# Nanobody mutations against a Chryseobacterium DUF6759 domain-containing protein

Target sequence: MNPAAQTEREYQALIKTYKPETTDVLNSLLNDSSNSPNVSVSVENKSNCNMVLTISGNNYFKKIPIAANKTGSAMVPKNQNYNLSGMLCNSVYQKTKYIAGSFSIKLSN

Starting nanobody, numbered sequentially along the chain: QVQLVESGGGLVQVGGSLRLSCVVSGSISSKYEIGWYRQAPGKRREMVADIYIYGGTNYAGSVKGRFTISRDNAKKTSYLQMNNVKPEDTGVYYCRLRDLGEYWGQGTQVTVSS

The two are predicted to dock like this:
Amino acid sequence: MNPAAQTEREYQALIKTYKPETTDVLNSLLNDSSNSPNVSVSVENKSNCNMVLTISGNNYFKKIPIAANKTGSAMVPKNQNYNLSGMLCNSVYQKTKYIAGSFSIKLSN
Amino acid sequence: QVQLVESGGGLVQVGGSLRLSCVVSGSISSKYEIGWYRQAPGKRREMVADIYIYGGTNYAGSVKGRFTISRDNAKKTSYLQMNNVKPEDTGVYYCRLRDLGEYWGQGTQVTVSS
Repeated sequence: MNPAAQTEREYQALIKTYKPETTDVLNSLLNDSSNSPNVSVSVENKSNCNMVLTISGNNYFKKIPIAANKTGSAMVPKNQNYNLSGMLCNSVYQKTKYIAGSFSIKLSN
Repeated sequence: QVQLVESGGGLVQVGGSLRLSCVVSGSISSKYEIGWYRQAPGKRREMVADIYIYGGTNYAGSVKGRFTISRDNAKKTSYLQMNNVKPEDTGVYYCRLRDLGEYWGQGTQVTVSS
């Protein structure tokens, strides 16, 4: 089975139970509170495939389903390294990032 | 429904090598993350090594260059290769699986003798 088909199956399973953090992310972006222990991460899926973004760090692990050409977001504890990973259709995306403030990225294949 | 079983612990001399295994059984998602942790008597459990979903790794500074984490997805097994072991490596070693939940094994004892 190709990676894109595996990712689509995982995406479909996750959206049945996924609870978006839209309100918390919007509040963080609008208020930009430096005293908050959490900051927002926003990832735009600029591909034609659904994806599942995995964010992992110290005491944090989340899988975020992101529809083709849409943005996914989450609040993460600040001031630590994260591994951000997922399939963009048939291409692997993986990056380690120290996140101390709100972080936004656009992923294309 | 998910179980992790560590094995391969035992007595090893300072400077020696030991390979630990962690077998995952039960229903898990197709993409998951495995880590190894250890706990010495009287100390907090600490991270030793992580292997991420797509193969990236991370190591505690105290084991970097001596330990290697790997994974065989077909066998649903993770390995921790421990080389040039030191007395401070003594402890109970646990594997941890991250999936949509967090799962822990029961641990395997490693004792480094001088």

All structures and binding effects described here were predicted by computation, not measured experimentally.

## Glu33Ser/Ile53Phe

In the binder's CDR1, Glu33 hydrogen-bonded to target Ser56 and lay against Phe61, while Ile53 in CDR2 rested on target Thr54. Changing them to serine and phenylalanine was predicted to weaken binding greatly, and the starting design remained the running best.

The variant had no reliable bound position. Serine may have been too short to reach its partners, or phenylalanine too bulky for its site.

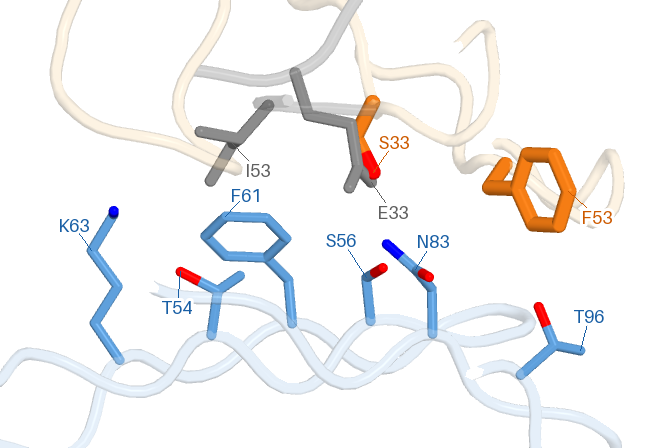
Glu33Ser/Ile53Phe near target Thr54, Ser56 and Phe61, with old side chains in gray, new ones in orange and target residues in blue. Throughout, dashed lines are the polar contacts of just the one model drawn; the text follows the consensus of the predictions, so the two can differ.

## Tyr52Gly/Arg98Gly

Binder Tyr52 leaned on target Asn83. Arg98, in CDR3, hydrogen-bonded to the target backbone at Gly57 and Tyr60 and contacted Phe61. Replacing both with glycine was computed to be highly unfavorable.

The complex became uncertain, probably because two large contacting side chains were removed and both loops gained flexibility.

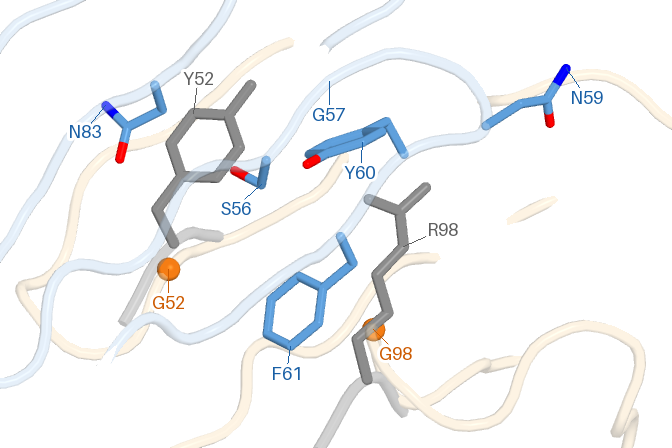
Tyr52Gly/Arg98Gly overlaid on the earlier pose, near target Gly57, Tyr60, Phe61 and Asn83.

## Ile53Pro

Proline replaced the binder isoleucine that rested on target Thr54. This mutation was expected to help, and the variant became the running best.

Pro53 only grazed target Thr54 and Ser85, and binder Asp99 now lay near the like-charged target Glu10. These contacts did not explain the gain, although proline may have steadied CDR2 by restricting its backbone.

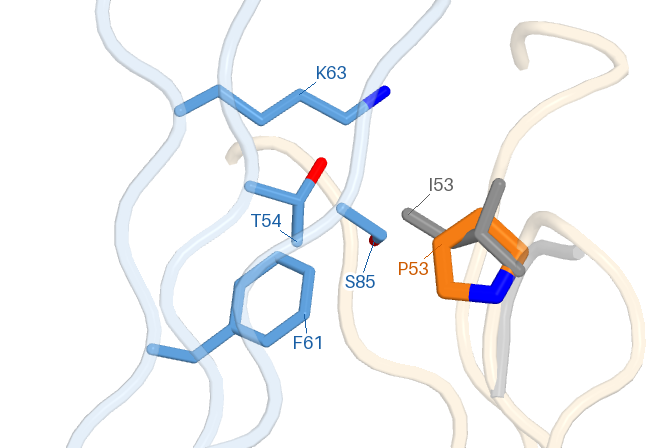
Ile53Pro beside target Thr54 and Ser85.

## Asp99Glu

Binder Asp99 formed a salt bridge with target Lys63 while sitting close to Glu10. Lengthening it to glutamate was predicted to weaken binding sharply, so the running best stood.

Both the attraction and the repulsion persisted, leaving no evident cause for so large a loss.

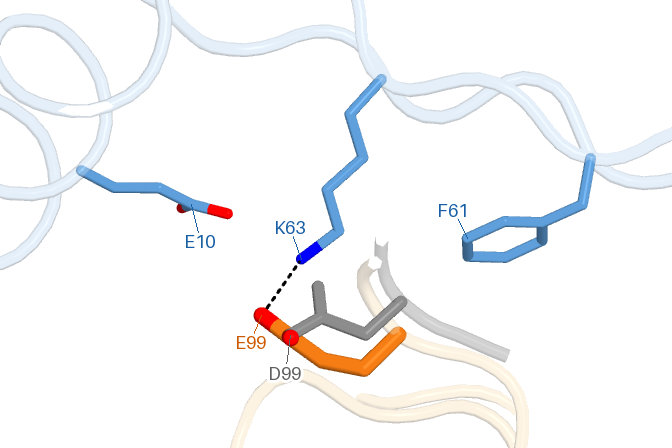
Asp99Glu with target Glu10, Phe61 and Lys63.

## Arg98Phe/Leu100Trp

In the running best, Arg98 hydrogen-bonded to target Ser56 and the backbone of Gly57 and Tyr60, besides contacting Phe61. Binder Leu100 brushed target Leu14 and Lys63. Aromatic residues at both positions were expected to hurt badly and were not kept.

No dependable pose emerged. Phenylalanine could not supply arginine's hydrogen bonds, and tryptophan may have added crowding.

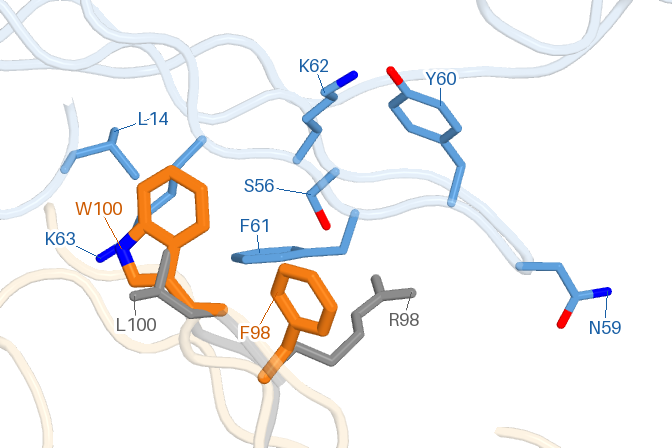
Arg98Phe/Leu100Trp overlaid on the earlier pose, near target Leu14, Ser56, Tyr60, Phe61 and Lys63.

## Gly56Leu/Asp99Asn

Binder Gly56 made a backbone hydrogen bond with target Gln94, and Asp99 paired with target Lys63. The variant carrying leucine and asparagine was computed to be very unfavorable.

Its placement was unresolved. Leucine may have distorted the CDR2 turn, while neutral asparagine could not form the salt bridge, but their effects could not be separated.

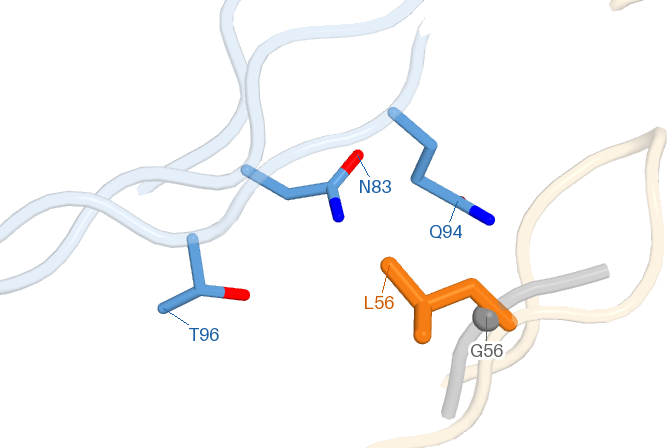
Gly56Leu overlaid on the earlier pose, near target Asn83, Gln94 and Thr96.

## Tyr52Ser

The ring of binder Tyr52 lay against target Ser56 and Asn83. Serine in its place was predicted to weaken binding severely.

This mutation alone left the docking uncertain. A small hydroxyl-bearing side chain apparently could not replace the ring's broad contact with the target's strands.

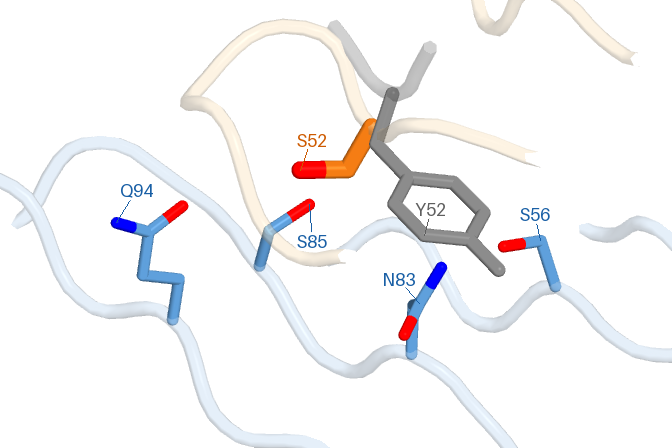
Tyr52Ser near target Ser56 and Asn83.

## Tyr54Ile/Gly56Ser

Binder Tyr54 covered target Ser85, Gly86, Met87 and Val92, and nearby Gly56 bonded through its backbone to target Gln94. Introducing isoleucine and serine was expected to hurt considerably, and the Ile53Pro design stayed ahead.

The binder's new serine still hydrogen-bonded to Gln94, but isoleucine lost Met87. Elsewhere, binder Lys31 gained contact with target Glu10 and Asp99 moved away from it. Reduced coverage at position 54 or the loss of glycine's flexibility may have outweighed those shifts.

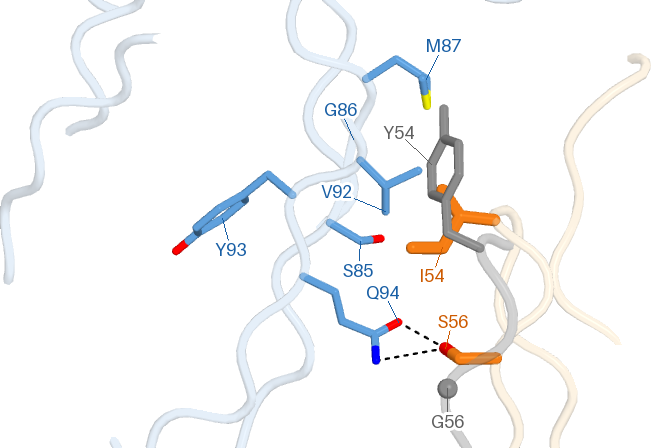
Tyr54Ile/Gly56Ser with target Ser85, Gly86, Met87, Val92 and Gln94.

## Tyr54Thr

Here the tyrosine spanning target Ser85, Gly86, Met87 and Val92 was changed to threonine on its own. The result was computed to be strongly unfavorable.

The binder could no longer be placed with confidence. Glycine leaves a strand's backbone exposed, and a flat ring probably suited the patch around target Gly86 better than a short, branched side chain.

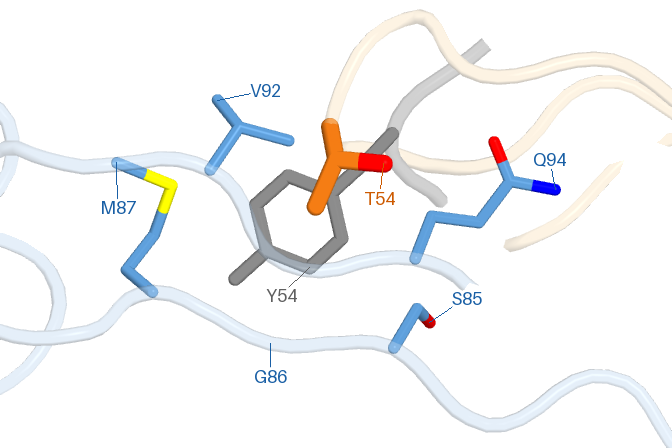
Tyr54Thr near target Ser85, Gly86, Met87 and Val92.

## Glu33Gln/Pro53Ile

Glutamine replaced binder Glu33, the partner of target Ser56 and Phe61. Pro53, in light contact with target Thr54 and Ser85, reverted to isoleucine. Together the mutations were predicted to strengthen binding, giving a new running best.

Gln33 kept both contacts and Ile53 again rested on target Thr54. Binder Arg98 gained a hydrogen bond to the backbone of target Asn58, and Asp99 drew away from Glu10. Only Gln33 distinguished this variant from the lower-ranked starting design, which pointed to glutamine as the useful mutation. A neutral amide may have been easier to bury beside Phe61 than a carboxylate.

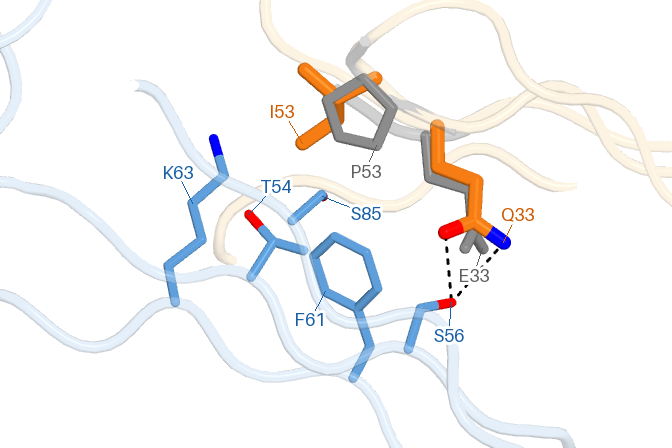
Glu33Gln/Pro53Ile with target Thr54, Ser56, Phe61 and Ser85.

## Tyr54Gln/Leu100Phe

Binder Tyr54 still covered the patch around target Gly86, and Leu100 now lay against target Lys63. Glutamine and phenylalanine at these positions were expected to hurt substantially and were dropped.

The pose was again uncertain. Losing the tyrosine ring was a plausible cause, as in the earlier replacements, though Phe100 may have contributed.

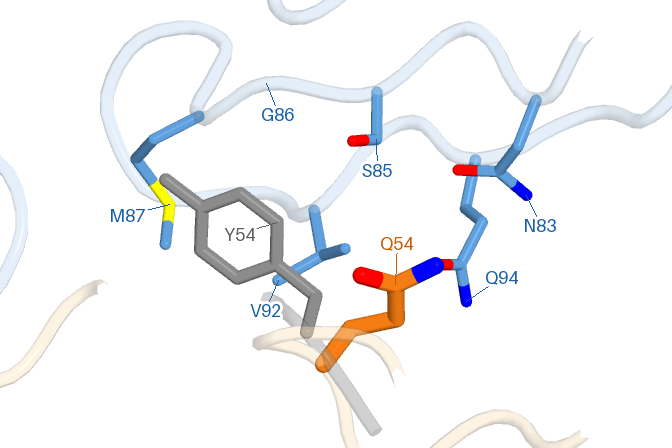
Tyr54Gln overlaid on the earlier pose, near target Ser85, Gly86, Met87 and Val92.

## Lys31Arg/Asp99Glu

In the running best, CDR1 residue Lys31 made a backbone hydrogen bond with target Lys63, while binder Asp99 only skimmed Phe61 and Lys63. Changing them to arginine and glutamate was computed to be favorable, and both were carried forward.

Arg31 kept the backbone bond and reached along the target's N-terminal helix. It hydrogen-bonded to Thr7 and the backbone of Pro3, lay against Gln6 and Glu10, and formed a salt bridge with Glu10. Binder Glu99 paired with Lys63 but also approached Glu10. Arginine's guanidinium group can serve several partners at once and plausibly helped, although this variant could not apportion the gain.

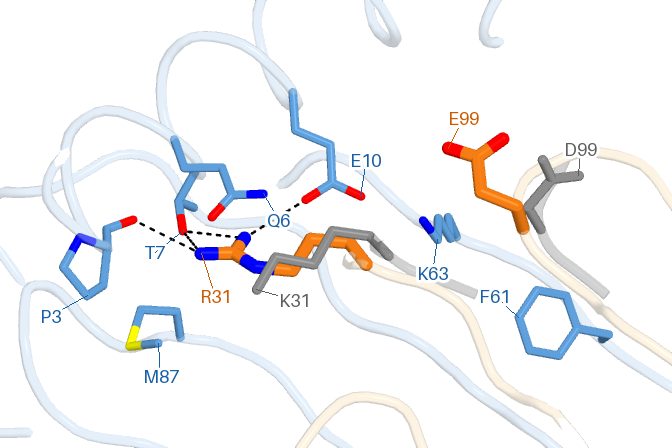
Lys31Arg/Asp99Glu with target Pro3, Gln6, Thr7, Glu10 and Lys63.

## Gly55Leu/Arg98Met

Binder Gly55 grazed target Gln94. Arg98 hydrogen-bonded to the backbone of target Gly57 and Asn58 and contacted Phe61. With leucine and methionine substituted, binding was predicted to weaken, and the running best was unchanged.

Leu55 remained marginal, and binder Arg31 settled against target Thr7. Met98 preserved the Phe61 contact but not the hydrogen bonds, a likely source of the loss.

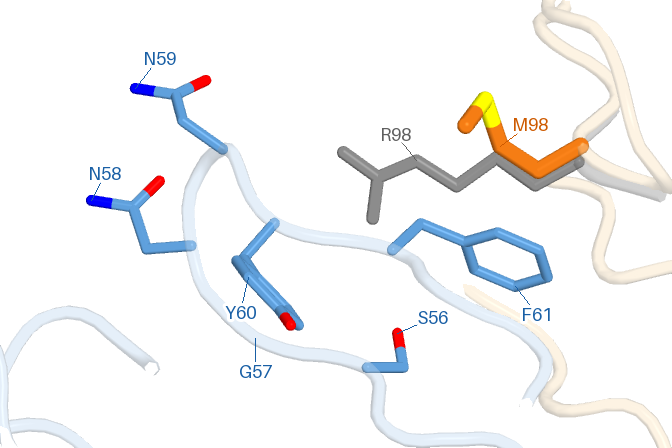
Arg98Met near target Gly57, Asn58 and Phe61.

## Ile53Val/Arg98Ser

This variant shortened both Ile53, which rested on target Thr54, and Arg98, which bonded to the target backbone beside Phe61. The pair was expected to hurt and was not adopted.

Val53 traded Thr54 for Phe61, and Arg31 again lay against target Thr7. Ser98 touched Phe61 without reaching the backbone. Those missing hydrogen bonds probably mattered, though valine may have shared the cost.

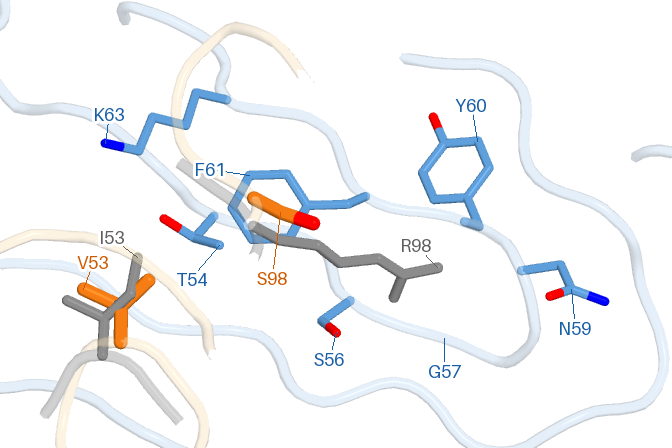
Ile53Val/Arg98Ser near target Thr54, Gly57 and Phe61.

## Glu99Asp

Binder Glu99, paired with target Lys63 and close to Glu10, was returned to aspartate. Binding was predicted to be essentially unchanged, and glutamate stayed.

Aspartate had the same charged partners. This implied that Arg31 accounted for the gain from Lys31Arg/Asp99Glu. It also suggested that the earlier penalty for glutamate depended on the surrounding sequence, which then included Lys31, Glu33 and Pro53.

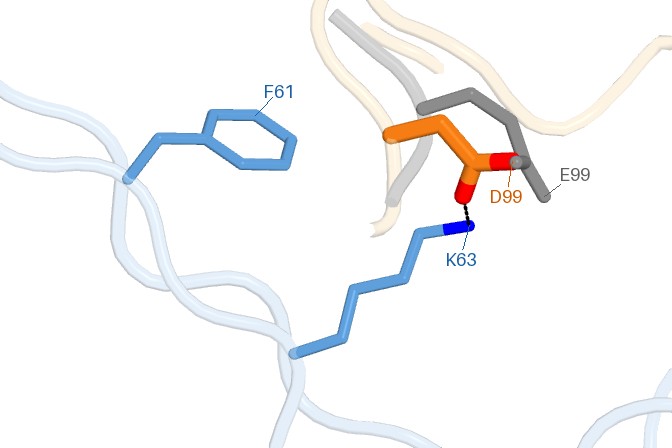
Glu99Asp beside target Phe61 and Lys63.

## Gly55Ser/Glu99Tyr

Serine replaced binder Gly55 at the edge of target Gln94, and tyrosine replaced Glu99 between target Lys63 and Glu10. The combination was computed to be about neutral and did not displace the running best.

Ser55 made no lasting target contact. Tyr99 lay against Lys63, and binder Leu100 gained contact with target Leu14. New packing and relief of the repulsion may have offset the lost salt bridge.

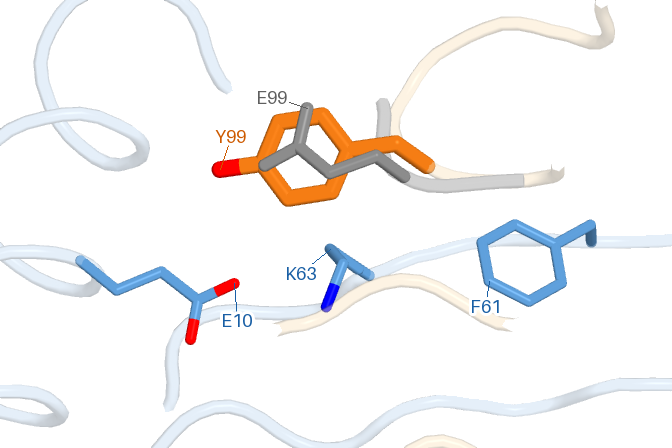
Glu99Tyr with target Glu10, Phe61 and Lys63.

## What the predictions favored

The best design overall carried Lys31Arg/Glu33Gln/Asp99Glu. It had a confidently modelled interface and was predicted to bind far more strongly than the starting nanobody.

Final sequence: QVQLVESGGGLVQVGGSLRLSCVVSGSISSRYQIGWYRQAPGKRREMVADIYIYGGTNYAGSVKGRFTISRDNAKKTSYLQMNNVKPEDTGVYYCRLRELGEYWGQGTQVTVSS

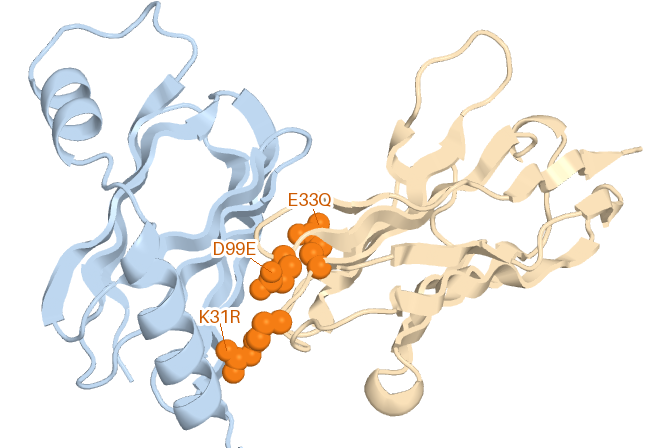
The final complex, with the target in pale blue, the binder in pale orange and side chains that differ from the start as orange spheres.

The predictions favored long polar side chains at three binder positions. Arg31 engaged the target helix from Pro3 to Glu10, neutral Gln33 met Ser56 and Phe61, and Arg98 donated hydrogen bonds to the backbone of Gly57 and Asn58. They also favored aromatic rings in CDR2, with Tyr52 over target Ser56 and Asn83, and Tyr54 across Ser85, Gly86, Met87, Val92 and Gln94.

Binder position 53 accepted isoleucine or proline. Once Arg31 and Gln33 were present, position 99 tolerated either acid beside target Lys63, or tyrosine in combination with Ser55.

The clearest mutations to avoid, by these predictions, were those that shrank either CDR2 tyrosine or removed Arg98. Replacing binder Gly56 or putting an aromatic residue at position 100 also fared poorly, but each was tested only alongside another mutation.